# Designing a small binder for a Tll0287-like domain

The binder covers an exposed strand of the target, the loops at either end of it and the beginning of a nearby helix. The target is a Tll0287-like domain-containing protein from Ignavibacteriota, and the binder is a 64-residue miniprotein. All structures and binding outcomes here come from computation, not measurement.

Target sequence: MKILFQSVLIILFVSLSAQSYNQNEPKVEDYRNLSMKFMGELKSILQKEIKQNGIVNAVSVCSDTAQTLTQQFAKEHNIYIKRVSAKNRNPINIPNDYESSAIQKLEKLKSEGNLKKETEFFEIVNSNGIKTVNYIKPIVTEGICLSCHGSESTISDDVKQILSNKYPEDKAVGYSIGDLRGIISISKEIK

Starting binder: MKRETISFRRAGDDYIVHYESDEKDYYLTFRLTEDGDLILLSNNGKADEASIDEHKKKILSILN

Predicted structure:
């Protein structure tokens, strides 16, 4: 009789421990919110620079400001985050293999009429007990973006001159509204 | 060495799920209804009914 009571207690303790495994499932909403916050902070800094110093000066300092913000944001949230261009303006924004594959899939969605405002990629990779989340949010060209990224006829001569001087091999021009400009790429290792 | 990948992509009202492991590789396409239900539109790779129901629950949990 005493041995049976001890065995039952051991089984109950094991069962309680097993229930805790399911509490840390990653949520796509958390990564979507991080991407929205990041883009909002980038837009806010650019809009502030335009208001204070004009669009010509904003173009001149934009890349360094964006890089600094990205590094601070990544450290603050303990994530990998990168704004990757489909047409490179800055070499530091070159996509890795995963990001290149994601851009190709997004271009296919666009050609099929399926690239929407809500489009996102979310991936959970489990490898040897290590869980990694990968999140992709497409950046689609908007009207305000055409001030710096549009056709030659929509970009002011002052902006063209700055772009040609700072980025003589610039590929980031010639976008239209609805074009895929790039992606926000977020990754985090969990555990 | 075991690997398991579950990938979700949203295209309009549809969710395309790719599940990949050493033993299984399939694509499921779901449509999210206005009531918050997932309707299966396609099953490429012969996922069984229990797997489909489990993925529906997991997708809804990840989305909410």
């Amino acid at each position: 009789m005493k041995i049976l009571f001890q065995s039952v207690l051991i089984i109950l303790f094991v069962s309680l421990s097993a229930q805790s495994y399911n509490q840390n499932e990653p949520k796509v909403e958390d990564y979507r919110n991080l991407s929205m916050k990041f883009m909002g902070e980038l837009k806010s800094i650019l809009q502030k620079e335009i208001k204070q110093n004009g669009i010509v000066n904003a173009v001149s300092v934009c890349s360094d400001t964006a890089q600094t913000l990205t590094q601070q944001f990544a450290k603050e949230h303990n994530i990998y985050i990168k704004r990757v261009s489909a047409k490179n303006r800055n070499p530091i924004n070159i996509p890795n293999d995963y990001e290149s594959s994601a851009i190709q899939k997004l271009e296919k969605l666009k050609s099929e009429g399926n690239l929407k405002k809500e489009t996102e990629f979310f991936e959970i990779v489990n490898s040897n007990g290590i869980k990694t989340v990968n999140y992709i949010k497409p950046i689609v060209t908007e009207g305000i973006c055409l001030s710096c990224h549009g056709s030659e006829s929509t970009i002011s001569d002052d902006v063209k001159q700055i772009l040609s001087n700072k980025y003589p091999e610039d590929k980031a021009v010639g976008y239209s509204i609805g074009d895929l400009r790039g992606i926000i790429s977020i990754s985090k290792e969990i555990k | 060495m075991k690997r398991e990948t579950i990938s979700f992509r949203r295209a309009g009202d549809d969710y395309i799920v790719h599940y990949e492991s050493d033993e299984k590789d399939y694509y499921l396409t779901f449509r999210l209804t206005e009531d918050g239900d997932l309707i299966l539109l396609s099953n490429n790779g012969k996922a069984d009914e229990a797997s489909i129901d489990e993925h529906k629950k997991k997708i809804l949990s990840i989305l909410n």

In the starting model, the binder's first strand runs antiparallel to the target's, with binder Glu4, Ile6, Phe8 and Arg10 making backbone hydrogen bonds to target Asn126, Ile124, Phe122 and Glu120. The binder's helix rests near target Glu25 to Val28. Each candidate carries edits to the binder and is compared with the reference, the best design up to that point.

## The binder's helix

Does changing lysine 58 to glutamate reduce the binder's predicted hold on the target? Yes, the modelled hold is reduced. In the reference, this helix lysine forms a salt bridge with target Glu25. Glutamate probably turns that attraction into repulsion, though the candidate yields no reliable pose to confirm it.

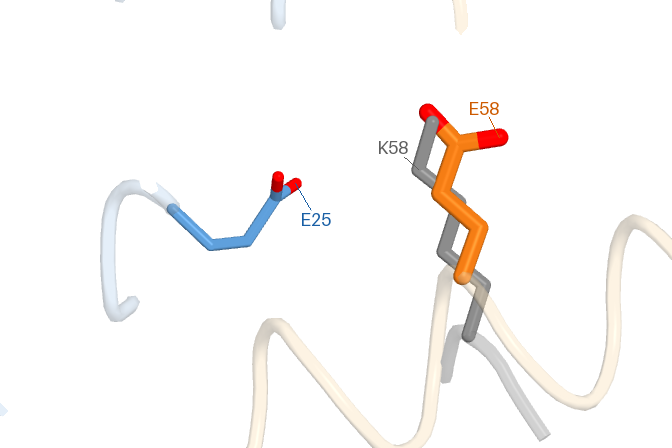
Lysine 58 to glutamate beside target Glu25, with the old side chain gray, the new one orange and target residues blue. Dashes in these pictures mark polar contacts in a single prediction; the discussion ignores those that don't recur across predictions.

Would isoleucine 62 to arginine make predicted binding weaker or stronger? Weaker, most likely. Binder Ile62 nestles against target Val28 and Phe122, and its backbone hydrogen-bonds to Val28. The candidate's placement is uncertain, but a long, charged side chain seems a poor match for this oily patch.

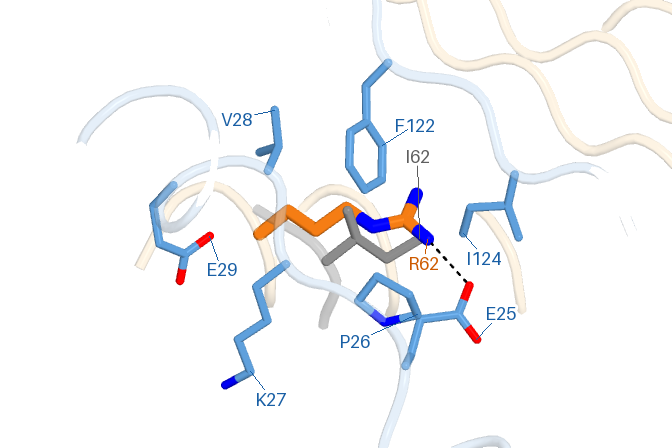
Isoleucine 62 to arginine, with target residues including Val28, Phe122 and Ile124.

## The pairing strand and the loop after it

Is phenylalanine 8 to tyrosine expected to keep, gain or lose binding? It is likely to gain, and the candidate becomes the reference. Like the old ring, the new one lies against target Phe122, and the backbone pairing survives. Elsewhere, binder Ser61 loses its hydrogen bond to the backbone of target Lys27. These contacts do not explain the gain.

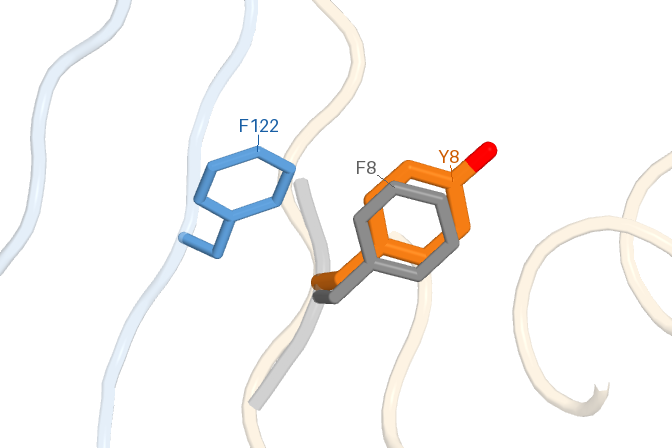
Phenylalanine 8 to tyrosine next to target Phe122.

Does arginine 10 to histidine loosen the modelled grip? Yes, greatly. Binder Arg10 leans on target Glu118 and pairs through its backbone with Glu120, although it also sits near the like charge of target Arg32. With histidine there is no dependable pose, so the cause is unclear.

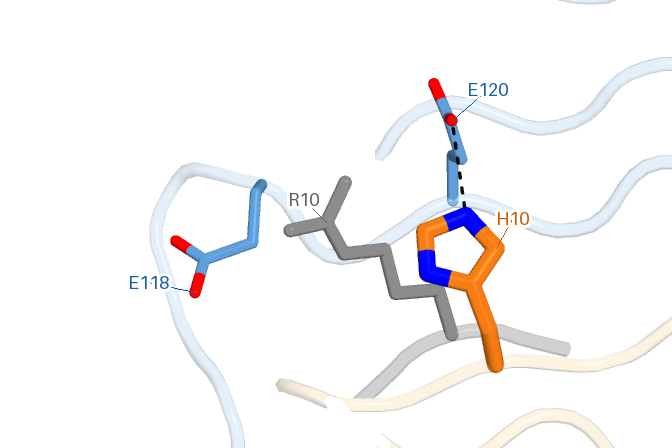
Arginine 10 to histidine near target Glu118 and Glu120.

With glutamate 4 to glycine, would the binder be predicted to bind more weakly or more strongly? Much more weakly, and it finds no settled position. Binder Glu4 bonds to target Asn126 through its backbone. Glycine has those same backbone atoms, but its flexibility may let the strand fray.

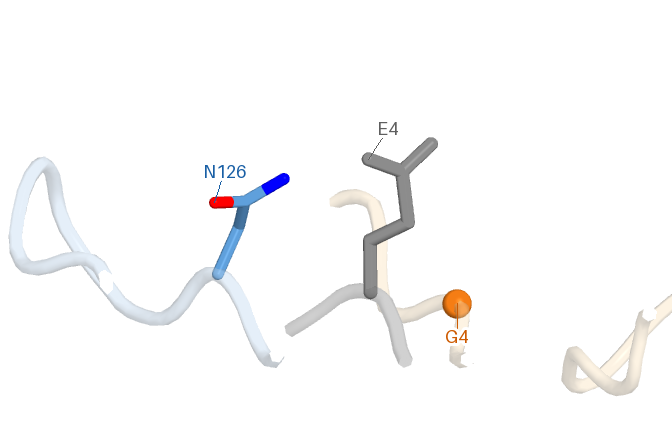
Glutamate 4 to glycine opposite target Asn126.

What is expected from serine 7 to asparagine, arginine 10 to tyrosine and glycine 12 to tyrosine together? A large loss of binding is likely. In the reference, binder Ser7 touches target Glu123, binder Arg10 meets Glu118 and Glu120, and binder Gly12 grazes the target loop around Lys116. The candidate cannot be placed reliably, and no single edit can be blamed.

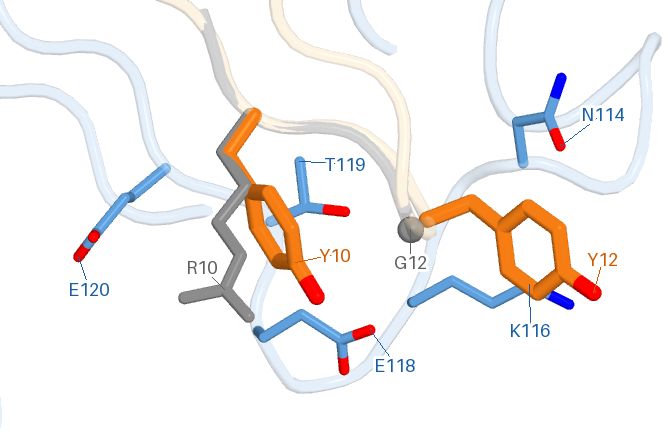
Arginine 10 to tyrosine and glycine 12 to tyrosine, laid onto the earlier pose near target Asn114, Lys116, Glu118 and Glu120.

Does glycine 12 to serine reduce the computed hold? Yes, it does, and the pose becomes uncertain. Binder Gly12 only brushes target Asn114, Lys116, Glu118 and Thr119, so it has little contact to lose. The binder's loop may need a backbone shape that glycine adopts most easily.

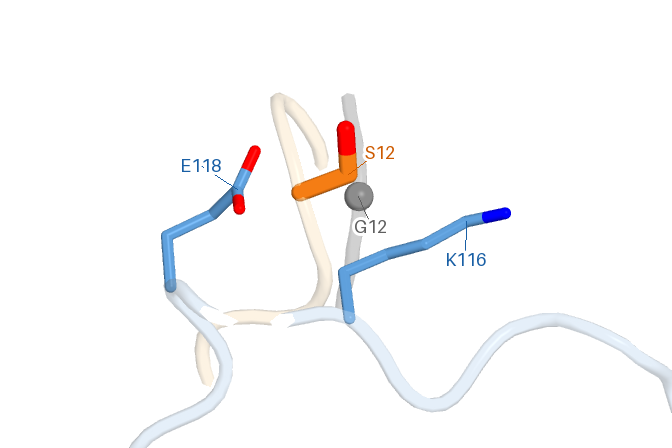
Glycine 12 to serine near target Lys116 and Glu118.

Would glutamate 4 to threonine bind more weakly or more strongly in the model? Probably neither; the two are roughly equal, and the reference stays. Threonine keeps the backbone hydrogen bond to target Asn126. Set beside the glycine result, this suggests that the position needs support for the strand more than a negative charge.

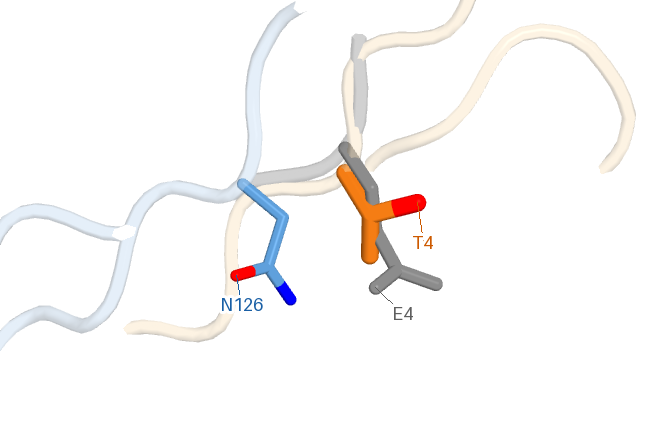
Glutamate 4 to threonine opposite target Asn126.

How is binding expected to fare with arginine 3 to phenylalanine, serine 7 to aspartate and alanine 11 to isoleucine? It is likely to fall steeply. The original residues rest on target Val125, Glu123 and Leu109, respectively. Aspartate might repel Glu123 and isoleucine might crowd Leu109, but with combined edits and no trustworthy pose, both remain guesses.

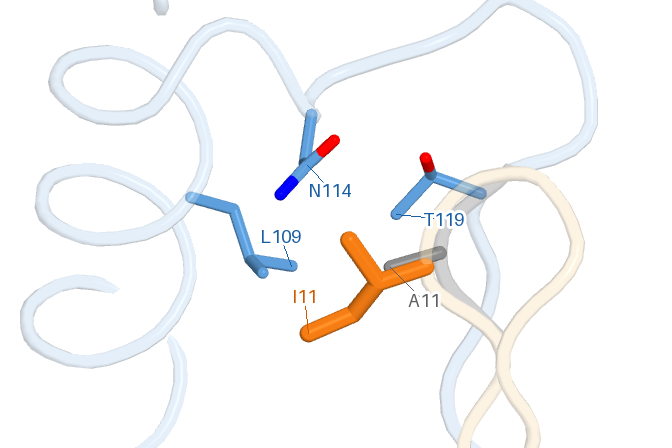
Alanine 11 to isoleucine, laid onto the earlier pose near target Leu109, Asn114 and Thr119.

Do arginine 3 to tyrosine, arginine 9 to lysine and arginine 10 to lysine weaken the predicted hold? Yes, severely. Binder Arg3 lies on target Val125, binder Arg9 on Phe121 near the positive Lys105, and binder Arg10 on Glu118. The lysines preserve the charges, yet no clear binding position emerges, and the edits' effects cannot be separated.

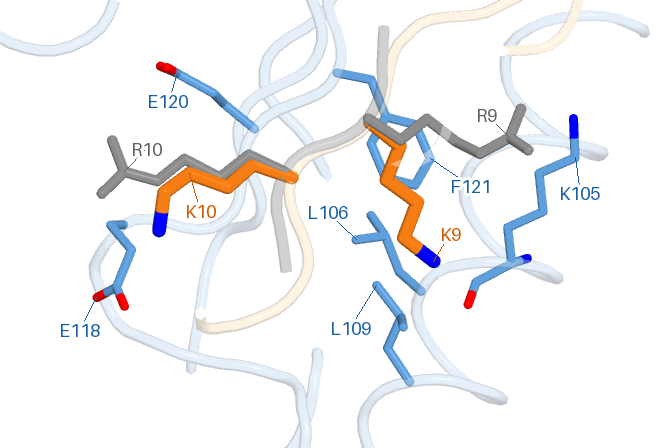
Arginines 9 and 10 to lysine, laid onto the earlier pose near target Lys105, Glu118, Glu120 and Phe121.

## The binder's tail, helix end and position 10

Would asparagine 64 to glutamine make computed binding weaker or stronger? Stronger, most likely, and this candidate takes over as the reference. The binder's terminal residue goes from skimming target Glu29 to skimming Val28 and Arg32, while binder Arg9 gains contact with target Lys105. Such faint changes offer no clear explanation.

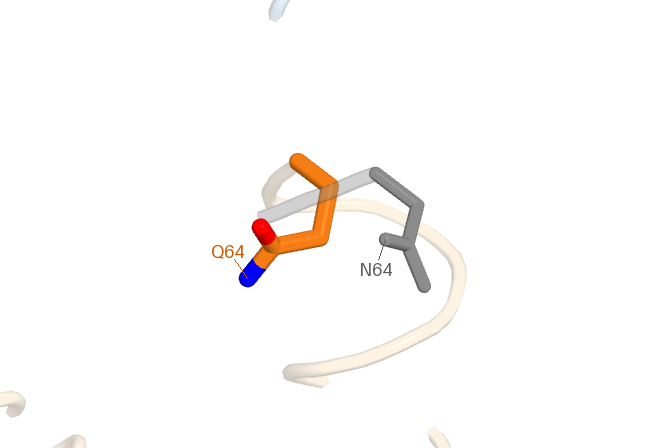
Asparagine 64 to glutamine, with no target residue close enough to draw.

Are arginine 10 to histidine and isoleucine 62 to valine expected to keep, gain or lose binding? They are likely to lose a great deal, leaving the pose unresolved. In this reference, binder Ile62 touches target Glu25 and bonds to the Val28 backbone, while binder Arg10 still meets Glu118 and Glu120. Histidine alone was very costly earlier, so valine need not be at fault.

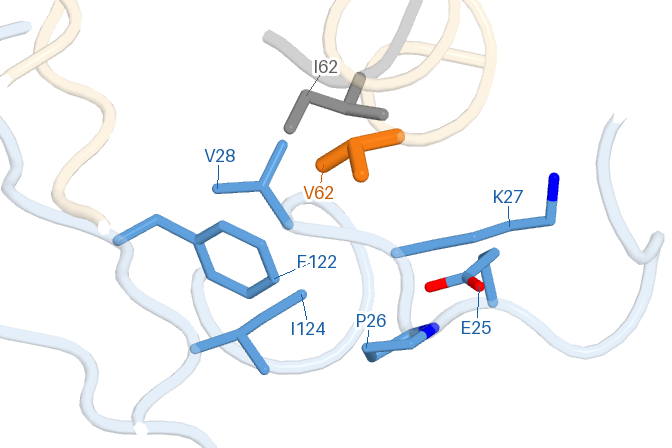
Isoleucine 62 to valine, with target residues including Glu25, Val28 and Phe122.

Does arginine 10 to histidine by itself reduce the current reference's predicted hold? Yes, again by a wide margin. Arginine's contacts with target Glu118 and Glu120 give way to an undetermined pose. This edit is therefore enough to account for the previous candidate's loss.

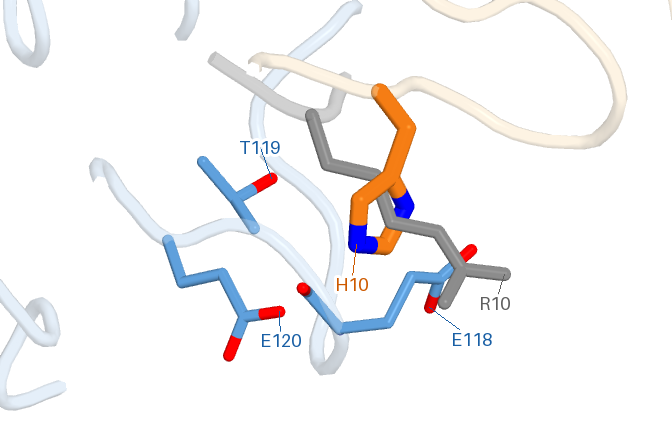
Arginine 10 to histidine beside target Glu118, Thr119 and Glu120.

## The strand and helix together

Would serine 7 to arginine with isoleucine 62 to valine be predicted to bind more weakly or more strongly? More strongly, most likely, and both edits enter the reference. Binder Arg7 replaces serine's hydrogen bond to target Glu123 with a salt bridge, despite lying near target Lys105. Binder Val62 keeps the backbone bond to target Val28 and rests on Phe122 instead of Glu25. The binder's strand also gains packing against target Ile124, Val125 and Asn126, while binder Arg9 leaves Lys105. Either edit, or both, could underlie the gain.

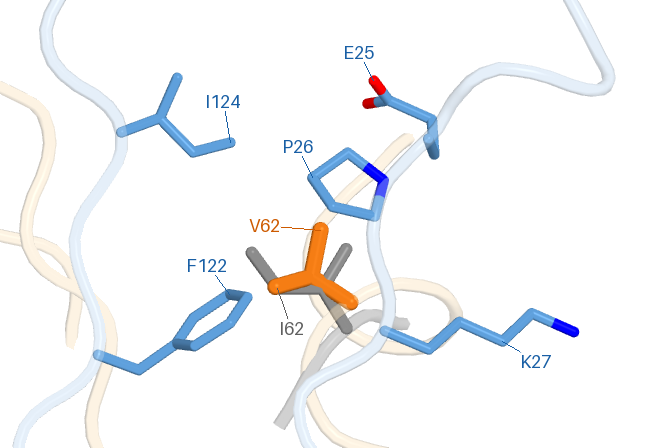
Isoleucine 62 to valine, with target residues including Glu25, Phe122 and Ile124.

Is arginine 3 to isoleucine expected to keep, gain or lose binding? It is likely to lose heavily, with no convincing pose. Binder Arg3 stretches across target Val125 and Ser127. Isoleucine usually suits strands, so arginine's reach or charge may be what matters here.

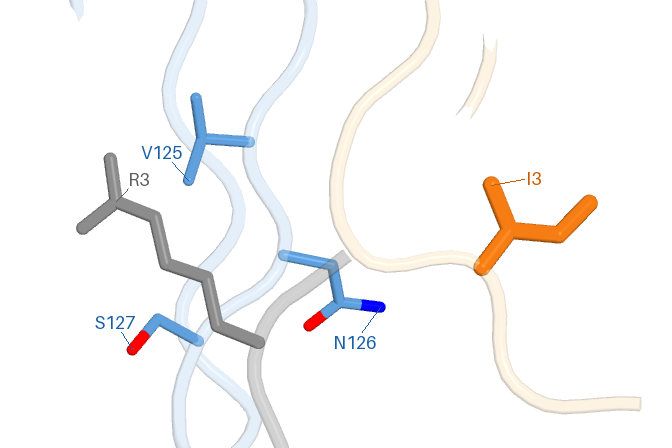
Arginine 3 to isoleucine, laid onto the earlier pose near target Val125, Asn126 and Ser127.

Do arginine 3 to isoleucine, glutamate 4 to leucine and valine 62 to proline reduce the modelled hold? Yes, drastically, and the placement is unreliable. The first edit is already damaging alone. The others alter residues whose backbones bond to target Asn126 and Val28. Proline could also distort the binder's helix, but its share of the loss is unknown.

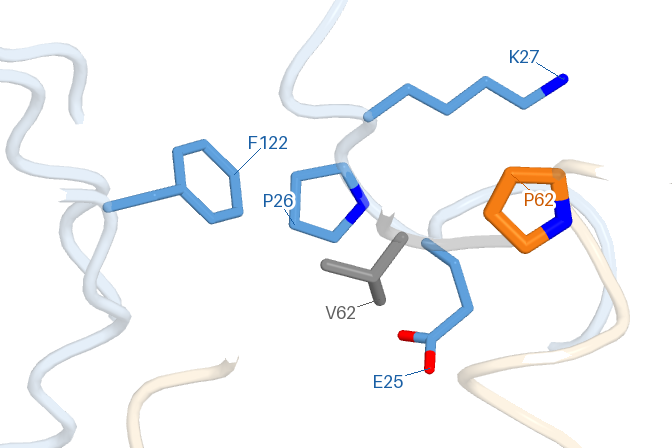
Valine 62 to proline, laid onto the earlier pose near target Glu25, Pro26, Lys27 and Phe122.

Would arginine 10 to histidine with serine 61 to alanine weaken or strengthen predicted binding? They would most likely weaken it a great deal. In this reference, binder Arg10 has no lasting target contact, and binder Ser61 only grazes target Glu25 and Lys27. The candidate has no firm pose, and these sparse contacts do not explain the drop.

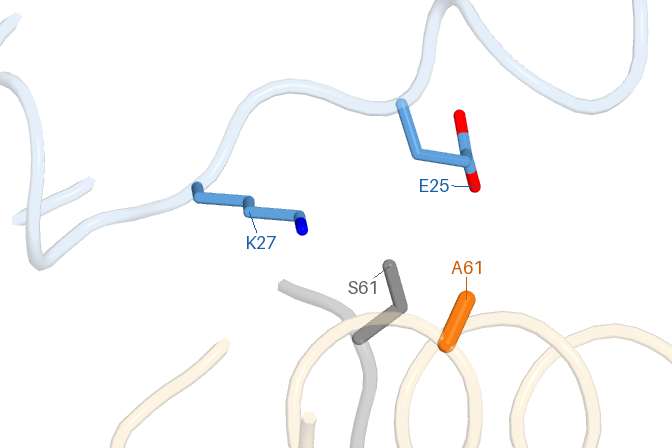
Serine 61 to alanine, laid onto the earlier pose near target Glu25 and Lys27.

What is expected of arginine 9 to alanine, arginine 10 to histidine and tyrosine 15 to lysine? A large gain in binding is likely, and the candidate becomes the reference. None of the old residues touches the target consistently. Now binder Ala9 sits on target Phe121, and binder His10 lies against Glu118, hydrogen-bonds to its backbone and pairs with Glu120. Binder Lys15, on the second strand, makes no steady contact. Binder Lys2 gains bonds to target Asn128, though some packing along the strand is lost.

Every earlier candidate with histidine 10 fares much worse, so its effect seems to depend on its surroundings. Perhaps the small alanine lets the strand settle closer, but no candidate isolates that edit.

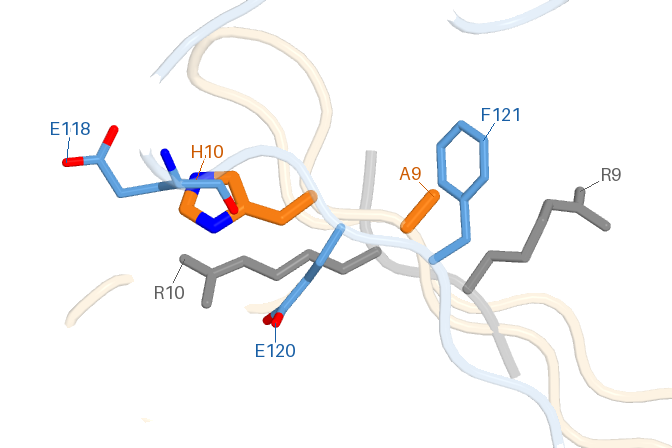
Arginine 9 to alanine and arginine 10 to histidine near target Glu118, Glu120 and Phe121, with the old binder laid onto the new pose.

## What the target wants from a binder

This last reference is the best design overall, with a confidently modelled interface and far better predicted binding than the start. It carries Arg7, Tyr8, Ala9, His10, Lys15, Val62 and Gln64.

Final binder: MKRETIRYAHAGDDKIVHYESDEKDYYLTFRLTEDGDLILLSNNGKADEASIDEHKKKILSVLQ

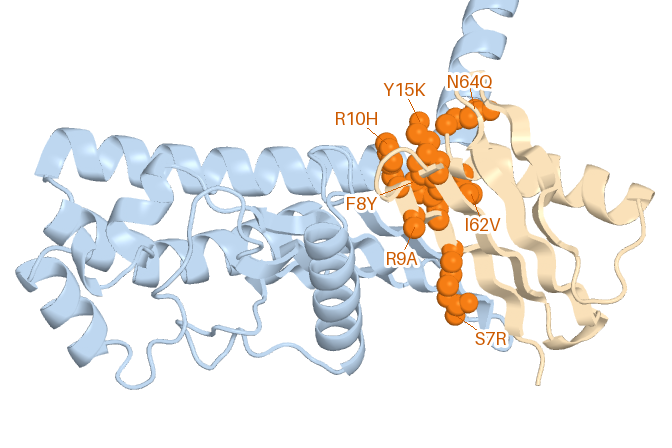
The final complex, with the target pale blue, the binder pale orange and side chains that differ from the start as orange spheres.

The predictions favor a continuous strand pairing, with binder positions 2, 4, 6, 8 and 10 bonded to the target backbone from Asn128 to Glu120. Along that binder strand, they favor arginine at 3, glutamate or threonine at 4, and tyrosine at 8 against target Val28 and Phe122. Arginine at 7 complements target Glu123, and alanines at 9 and 11 fit against target Phe121 and Leu109. Histidine at 10 is favored only in the design that also has Ala9 and Lys15.

Beyond the strand, the models favor glycine at binder position 12, beside Asp13 and its salt bridge to target Lys116. They also favor lysine over glutamate at 58, a branched hydrophobic residue at 62 near target Phe122, and glutamine over asparagine at 64. They argue against isoleucine at 3, glycine at 4, serine at 12, arginine at 62, and changing Arg10 to histidine on its own.